# Designing a minibinder against ClpS

The target is ClpS, an adaptor that delivers substrates to the ATP-dependent Clp protease. Its site combines a helical surface, where nonpolar side chains lie among charged and polar ones, with neighboring strands and a loop.

Target sequence: MPTPTLSYQPTTTLPGYSTTAPKPWQIEEDDVALLDAPQDPRQLIVYNDEVNTFDHVIRTLIDVCGHTAEQAEQCTLLIHYKGKCSVKLGSYDELVPRCSAIHDRGISADIE

Starting binder, 79 residues: SILREVRAALVRIAERRAADSPRLFEKIMANLDPFVDIAYHNYLLDAKEKGRPVTFESALAFLREFFELYIDLYRALMQ

In silico complex, binder last:
Amino acid sequence: MPTPTLSYQPTTTLPGYSTTAPKPWQIEEDDVALLDAPQDPRQLIVYNDEVNTFDHVIRTLIDVCGHTAEQAEQCTLLIHYKGKCSVKLGSYDELVPRCSAIHDRGISADIE
Amino acid sequence: SILREVRAALVRIAERRAADSPRLFEKIMANLDPFVDIAYHNYLLDAKEKGRPVTFESALAFLREFFELYIDLYRALMQ
Repeated sequence: MPTPTLSYQPTTTLPGYSTTAPKPWQIEEDDVALLDAPQDPRQLIVYNDEVNTFDHVIRTLIDVCGHTAEQAEQCTLLIHYKGKCSVKLGSYDELVPRCSAIHDRGISADIE
Repeated sequence: SILREVRAALVRIAERRAADSPRLFEKIMANLDPFVDIAYHNYLLDAKEKGRPVTFESALAFLREFFELYIDLYRALMQ
């Protein structure tokens, strides 16, 4: 009966599944902030540590990086289980204040 | 493309792992695209850092491991 979930795909193929080779952090057509994204952007990397709770990291990503709750949860899982996660792309100048805000909250981060 | 093939594989994993719960499957599918974007981007960074070629097999291995943890988290939260 509820196999609507099995037919979940009928009307829409979502962005990011275009025909081209994958690009990191696929730019949506409506994402004006990333329309000028350089070919080789810098990465804001957050590292795992044993001090910060799951909820604290999630809240920080939402507040500082503009993540949805789901994006922050997914990134926080990756930080925890893989040791680090790139949480935002941008120029150095765009990332510095975000990196500083993360540091102010006691979380390890770096720009690469 | 590798990304498209990996996404298709993750859909099949979700169909199997959430077969008992249409509600869980709906939650997974509603969040699949942001999951793939985040996880594949980080796979590419990891592969670049280690000097490893980008392949379907290594991408799937990387994303599947994380995806199954994600499914387990949402199953537990929906209890």

The binder's helix 2 runs from target Glu70 and Gln74 to the strand residues Gln43 and Ser86, while its helix 3 covers target Leu77, Leu78, Tyr81 and Lys82. All structures and binding effects described here are computed, not measured. Each step edits the running best and is compared with it.

## 1. What does F35E do in helix 2?

F35E is strongly disfavored by the calculation. Binder Phe35 rests against target Gln74 and shares a backbone hydrogen bond with it, whereas the glutamate variant cannot be placed reliably. A charge probably suits this packed position poorly.

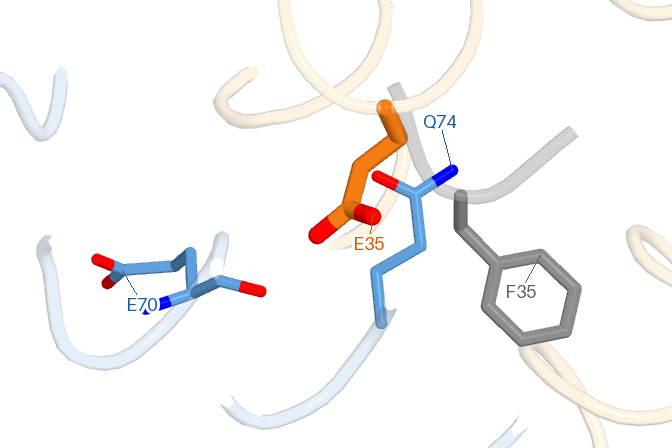
F35E beside target Glu70 and Gln74, with the old side chain gray, the new one orange and target residues blue. The close-ups each come from a single predicted structure, whose polar contacts are dashed; the discussion ignores those that don't recur across predictions.

## 2. How does L73Y fare in helix 3?

The predicted effect of L73Y is positive, and it enters the running best. Leucine touches only target Leu77; tyrosine also reaches Phe54 and Glu73, suggesting that the larger ring covers this patch better. The binder shifts, and its Asn31 gains a backbone hydrogen bond to target Gln74.

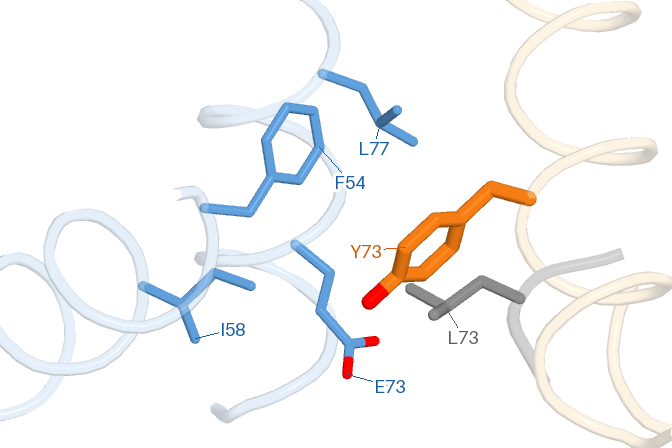
L73Y with target Phe54, Ile58, Glu73 and Leu77.

## 3. What happens with K27V/F35W?

The calculation disfavors this helix 2 pair. Binder Trp35 keeps phenylalanine's contacts with target Gln74, but Val27 cannot replace lysine's salt bridge to target Glu70. Binder Asn31 and Ile38 also lose contacts. The missing charge pair is a plausible cause, though neither edit is tested alone.

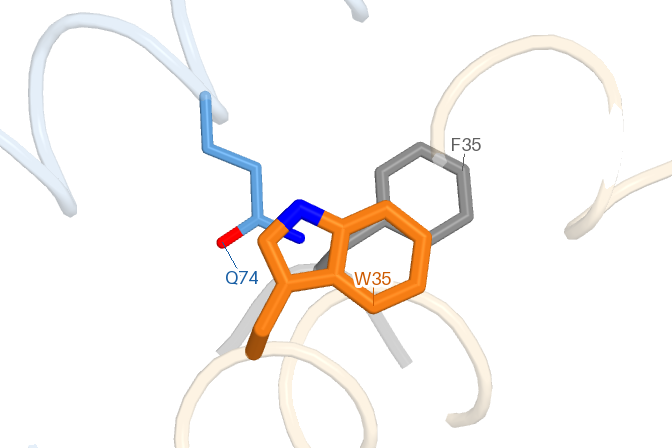
F35W beside target Gln74.

## 4. What comes of N31H/I38D?

N31H/I38D has a large negative predicted effect and yields no dependable model of the complex. In the running best, binder Asn31 meets target Glu70 and Gln74, while Ile38, further along helix 2, nestles among target Trp25, Gln71, Gln74 and Cys75. Burying aspartate there is probably costly, but the histidine may contribute.

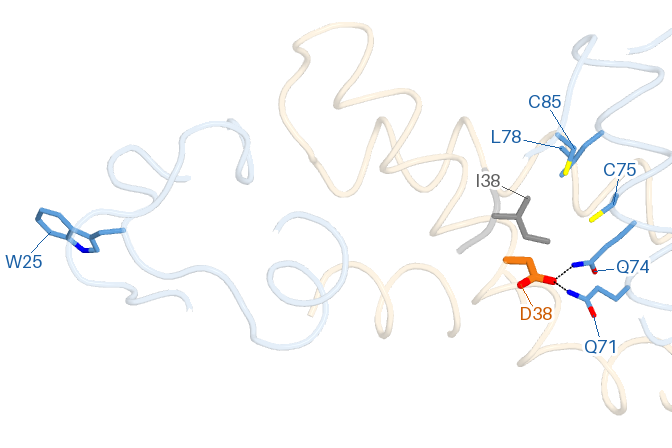
I38D among target Trp25, Gln71, Gln74 and Cys75.

## 5. How does Y73K compare?

Y73K is disfavored by the calculation, so tyrosine stays. Lysine still touches target Glu73, without forming a salt bridge, and gives up target Phe54 and Leu77. Despite the nearby acid, this position seems to need nonpolar surface more than positive charge.

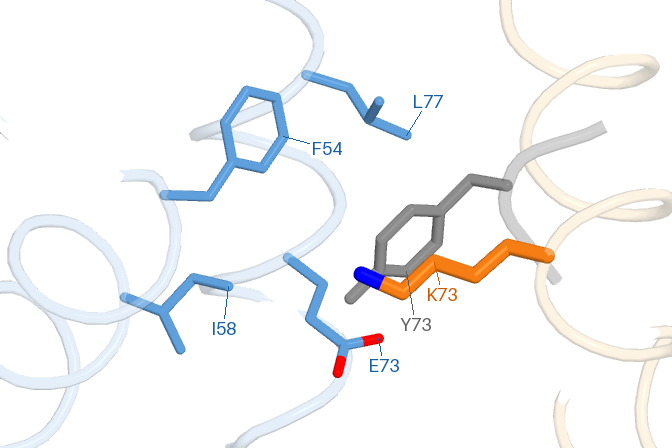
Y73K with target Phe54, Ile58, Glu73 and Leu77.

## 6. What does H41F do in helix 2?

For H41F, the predicted effect is strongly negative. Phenylalanine preserves histidine's packing against target Trp25 and Leu89, but loses the contact with target Ile27 and the hydrogen bond to target Gln43. A ring alone appears insufficient, and histidine's polar nitrogens probably matter.

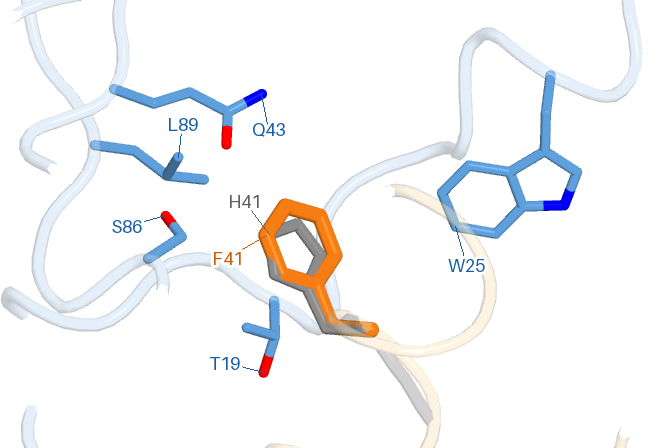
H41F near target Trp25, Gln43 and Leu89, with the old binder laid onto the new pose.

## 7. How does P34S fare in helix 2?

The calculation favors P34S, which is carried forward. Proline only grazes target Gln71 and Gln74, whereas serine hydrogen-bonds to Gln74 and touches target Leu14. Binder Ile38 leaves target Trp25 as the pose adjusts. The new bond may explain the gain, and removing proline may also relax the helix.

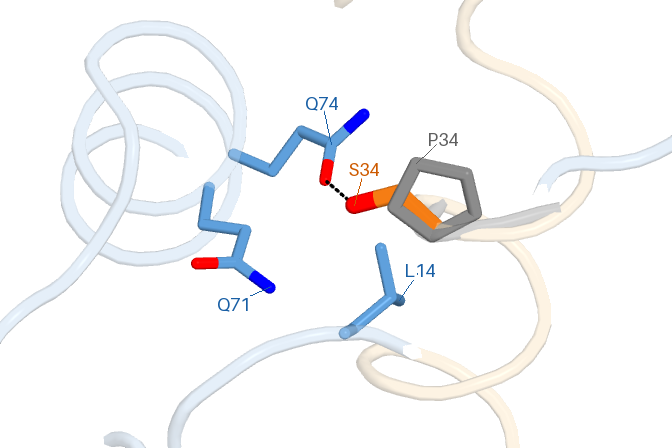
P34S near target Leu14, Gln71 and Gln74, with the old binder overlaid on the new pose.

## 8. What happens with L45M?

L45M has a negative predicted effect. On helix 2, methionine trades leucine's contact with target Gln43 for target Ile45 and Ser86. Binder His41 gains a hydrogen bond to that serine, but binder Glu49 comes close to target Glu112. Repulsion between the acids, or methionine's flexibility, could outweigh the gains.

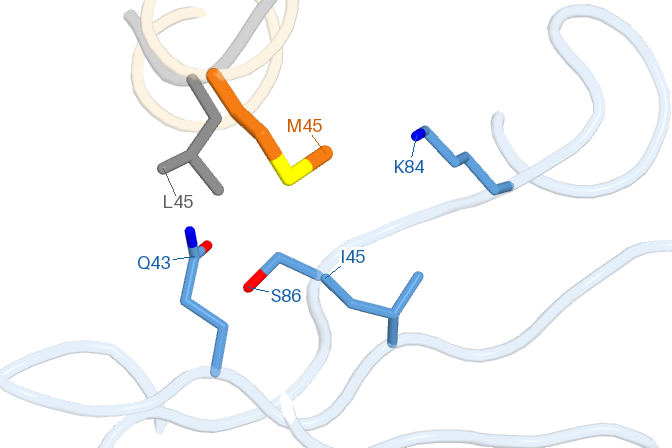
L45M with target Gln43, Ile45, Lys84 and Ser86.

## 9. What comes of I38E/L69I?

The pair is heavily disfavored by the calculation. Binder Ile38 touches target Tyr17, Gln71, Gln74 and Cys75, of which glutamate retains only Cys75. On helix 3, either side chain at position 69 meets target Tyr81. The contacts thus point toward position 38, without isolating it.

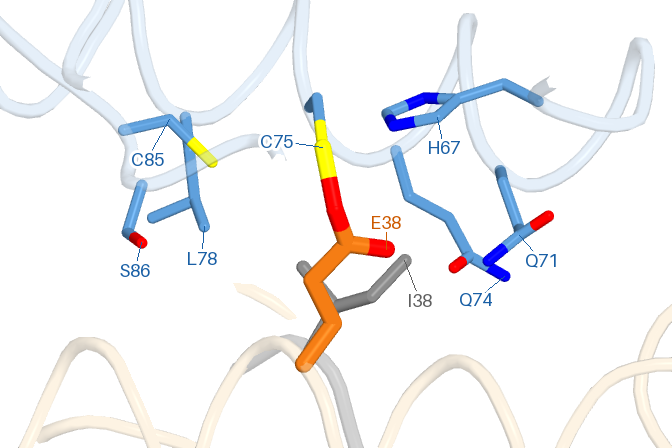
I38E among target Gln71, Gln74, Cys75 and Leu78.

## 10. How does S34Q compare?

The predicted effect of S34Q is neutral, and serine stays. Glutamine keeps the hydrogen bond to target Gln74 and lies against target Leu6, Gln71 and Gln74 in place of Leu14. Binder Asn31 loses its backbone bond to Gln74, which may offset the added packing.

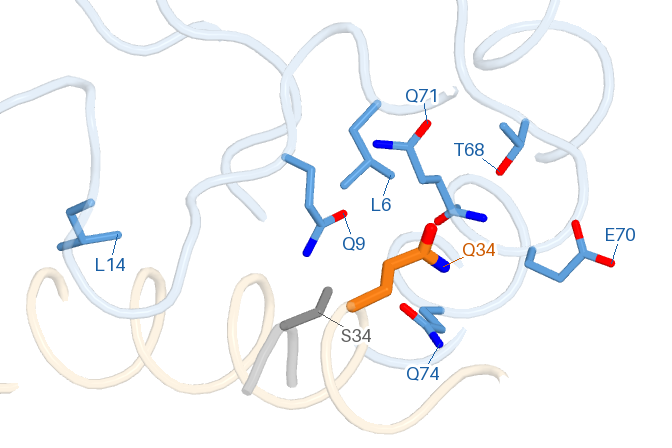
S34Q with target Leu6, Leu14, Gln71 and Gln74.

## 11. What does I38Q/F62Y do?

The calculation strongly disfavors I38Q/F62Y. Of isoleucine's partners, binder Gln38 keeps only target Cys75. On helix 3, Tyr62 retains phenylalanine's contact with target Lys82 but loses Leu78, and binder Asn31, His41 and Leu45 shed contacts too. Both edits add polarity at packed positions, so either could be responsible.

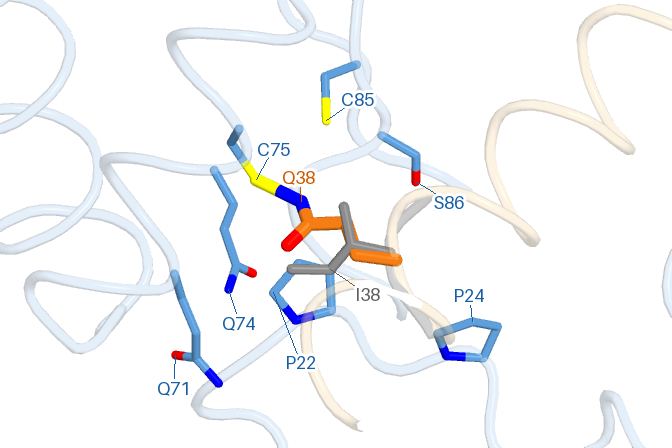
I38Q near target Gln71, Gln74 and Cys75, with the old binder laid onto the new pose.

## 12. How does E15Q fare in helix 1?

E15Q leaves the prediction essentially unchanged and is not kept. Neither side chain makes lasting contact with the target, which probably explains why removing the charge matters little.

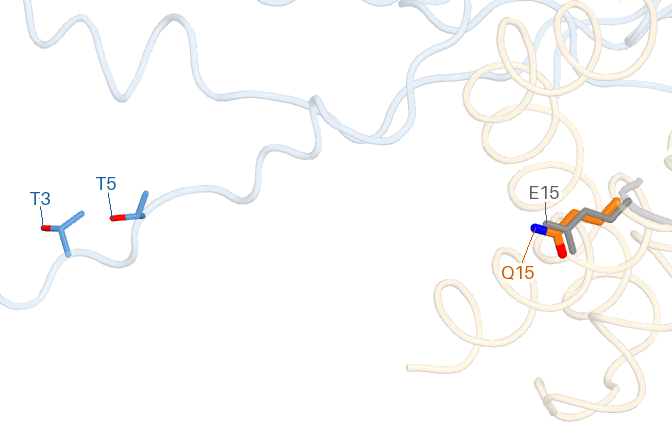
E15Q with target Thr3 and Thr5.

## 13. What happens with N42V?

A large negative effect is predicted for N42V. Like asparagine, valine sits against target Leu78 and Cys85 from helix 2, but it cannot hydrogen-bond to the backbone of target Ser86. That bond likely holds the binder in register, since binder Phe62 and Phe66 also lose contacts.

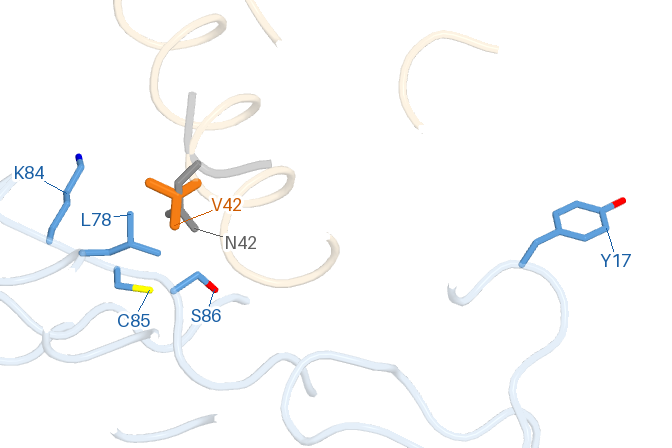
N42V beside target Leu78, Cys85 and Ser86.

## 14. What comes of M29F/S34H?

This helix 2 pair is strongly disfavored by the calculation. Binder Phe29 loses methionine's contact with target Tyr8. Binder His34 touches and hydrogen-bonds to target Gln71, abandoning serine's partners Leu14 and Gln74. Losing the Gln74 bond may matter, but the two edits cannot be separated.

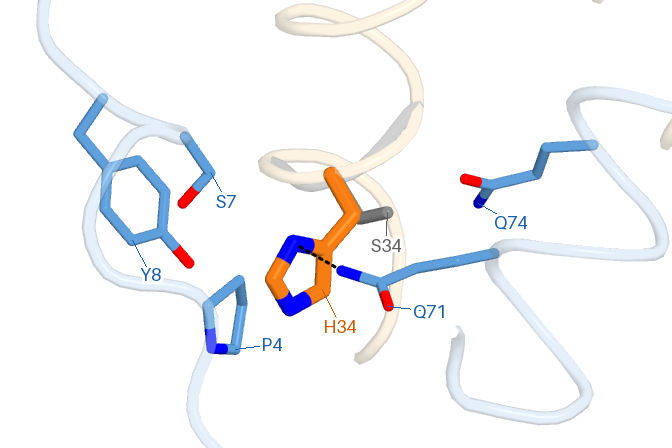
S34H near target Tyr8, Gln71 and Gln74, with the old binder overlaid on the new pose.

## 15. How does N42S/Y70V compare?

The predicted effect of N42S/Y70V is negative. Binder Ser42 loses the bond to target Ser86 and only brushes Leu78. On helix 3, Val70 gives up tyrosine's hydrogen bond and packing with target Gln74 and scarcely reaches Leu77. Both replacements look too short, though their shares of the loss are unknown.

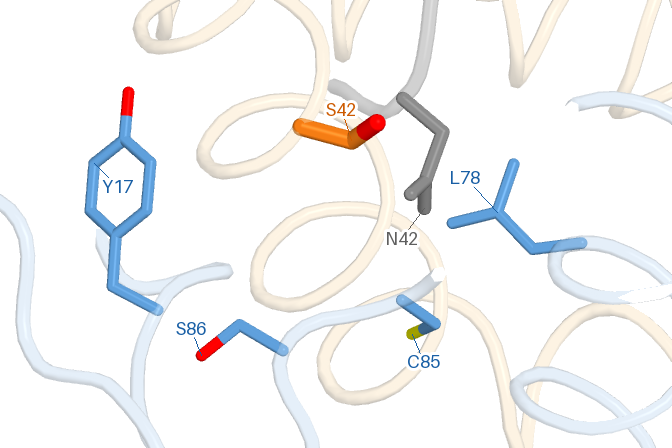
N42S with target Tyr17, Leu78, Cys85 and Ser86.

## 16. What does F66I/Y74K do in helix 3?

F66I/Y74K is favored by the calculation, and both edits join the running best. Binder Ile66 keeps target Leu78 and exchanges phenylalanine's contacts with Gln74 and Leu77 for Lys82. Binder Lys74 replaces tyrosine's hydrogen bond to target Glu73 with salt bridges to both Glu70 and Glu73.

Binder Tyr70 also gains a hydrogen bond to target Glu70, while binder His41, Asn42 and Tyr73 lose some packing. Matching the acidic patch is a plausible benefit, but neither edit can be credited alone.

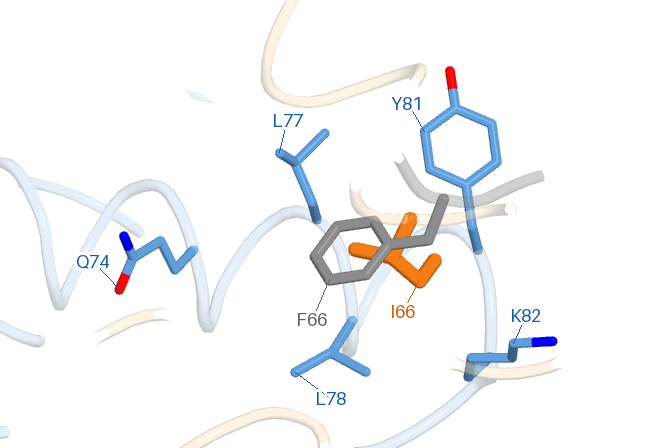
F66I among target Gln74, Leu77, Leu78, Tyr81 and Lys82.

## 17. How does R4E fare in helix 1?

The calculation is indifferent to R4E, so arginine remains. Neither residue engages the target steadily, consistent with even a charge reversal having little effect here.

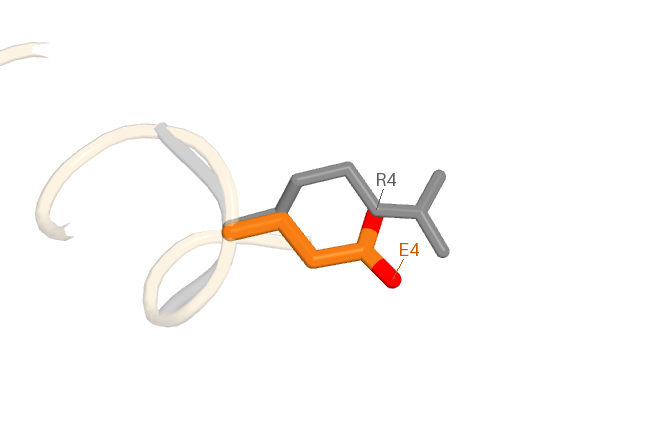
R4E with the old binder laid onto the new pose and no target residue close enough to draw.

## 18. What happens with S34Q/L44G?

S34Q/L44G has a roughly neutral predicted effect and is not adopted. Binder Gln34 again preserves the hydrogen bond to target Gln74 and adds packing there and on Gln71, while binder Ile38 and His41 lose contacts. Further along helix 2, glycine removes only a glancing contact with target Gln26. Gains and losses may cancel.

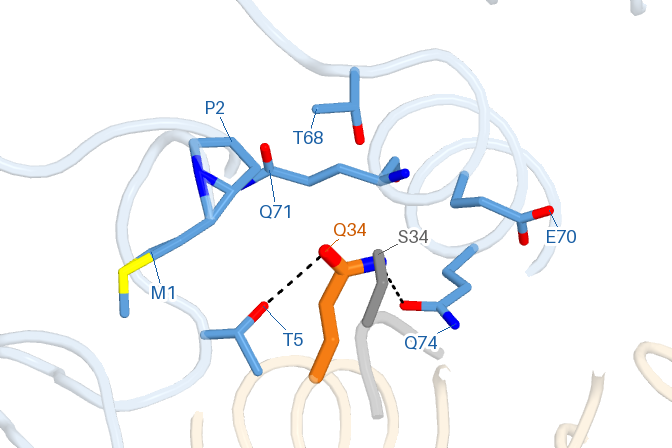
S34Q with target Glu70, Gln71 and Gln74.

## Which design comes out ahead?

The overall best is the design from step 16, carrying P34S/F66I/L73Y/Y74K. The calculation strongly favors it over the start and models its interface with confidence.

Its sequence: SILREVRAALVRIAERRAADSPRLFEKIMANLDSFVDIAYHNYLLDAKEKGRPVTFESALAFLREIFELYIDYKRALMQ

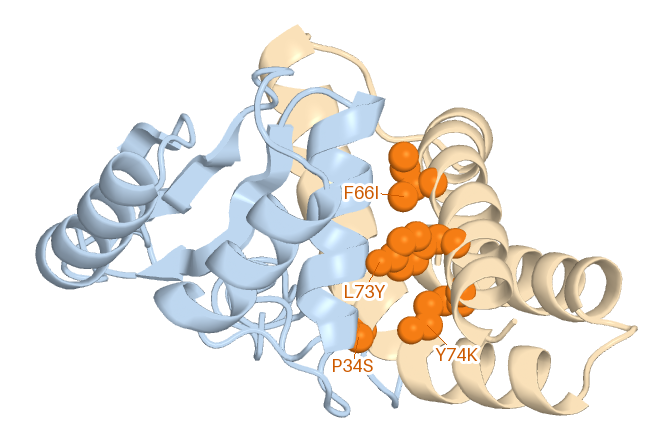
The whole final complex, with the target pale blue, the binder pale orange and side chains that differ from the start as orange spheres.

## What does this target want from a binder?

The predictions favor an interface carried by helices 2 and 3. Facing the target's strands, they prefer binder His41, bonded to target Gln43, and binder Asn42, bonded to the backbone of target Ser86, with leucine over methionine at position 45. Around target Gln74, they favor nonpolar binder Phe35 and Ile38 alongside hydrogen-bonding side chains: serine or glutamine at 34 and tyrosine at 70. The evidence for 38 and 70 comes only from paired edits.

On helix 3, binder Phe62, Ile66 and Leu69 cover target Leu78, Tyr81 and Lys82, and tyrosine is preferred at 73, where it reaches target Phe54. Complementary charges border the best design's interface: binder Lys27 and Lys74 meet the target's Glu70 and Glu73 patch, while binder Glu49 and Glu65 pair with target Lys84 and Lys82, respectively.

The predictions argue against an acid at binder position 35, acidic or polar residues at 38, nonpolar replacements at 41 and 42, and lysine at 73.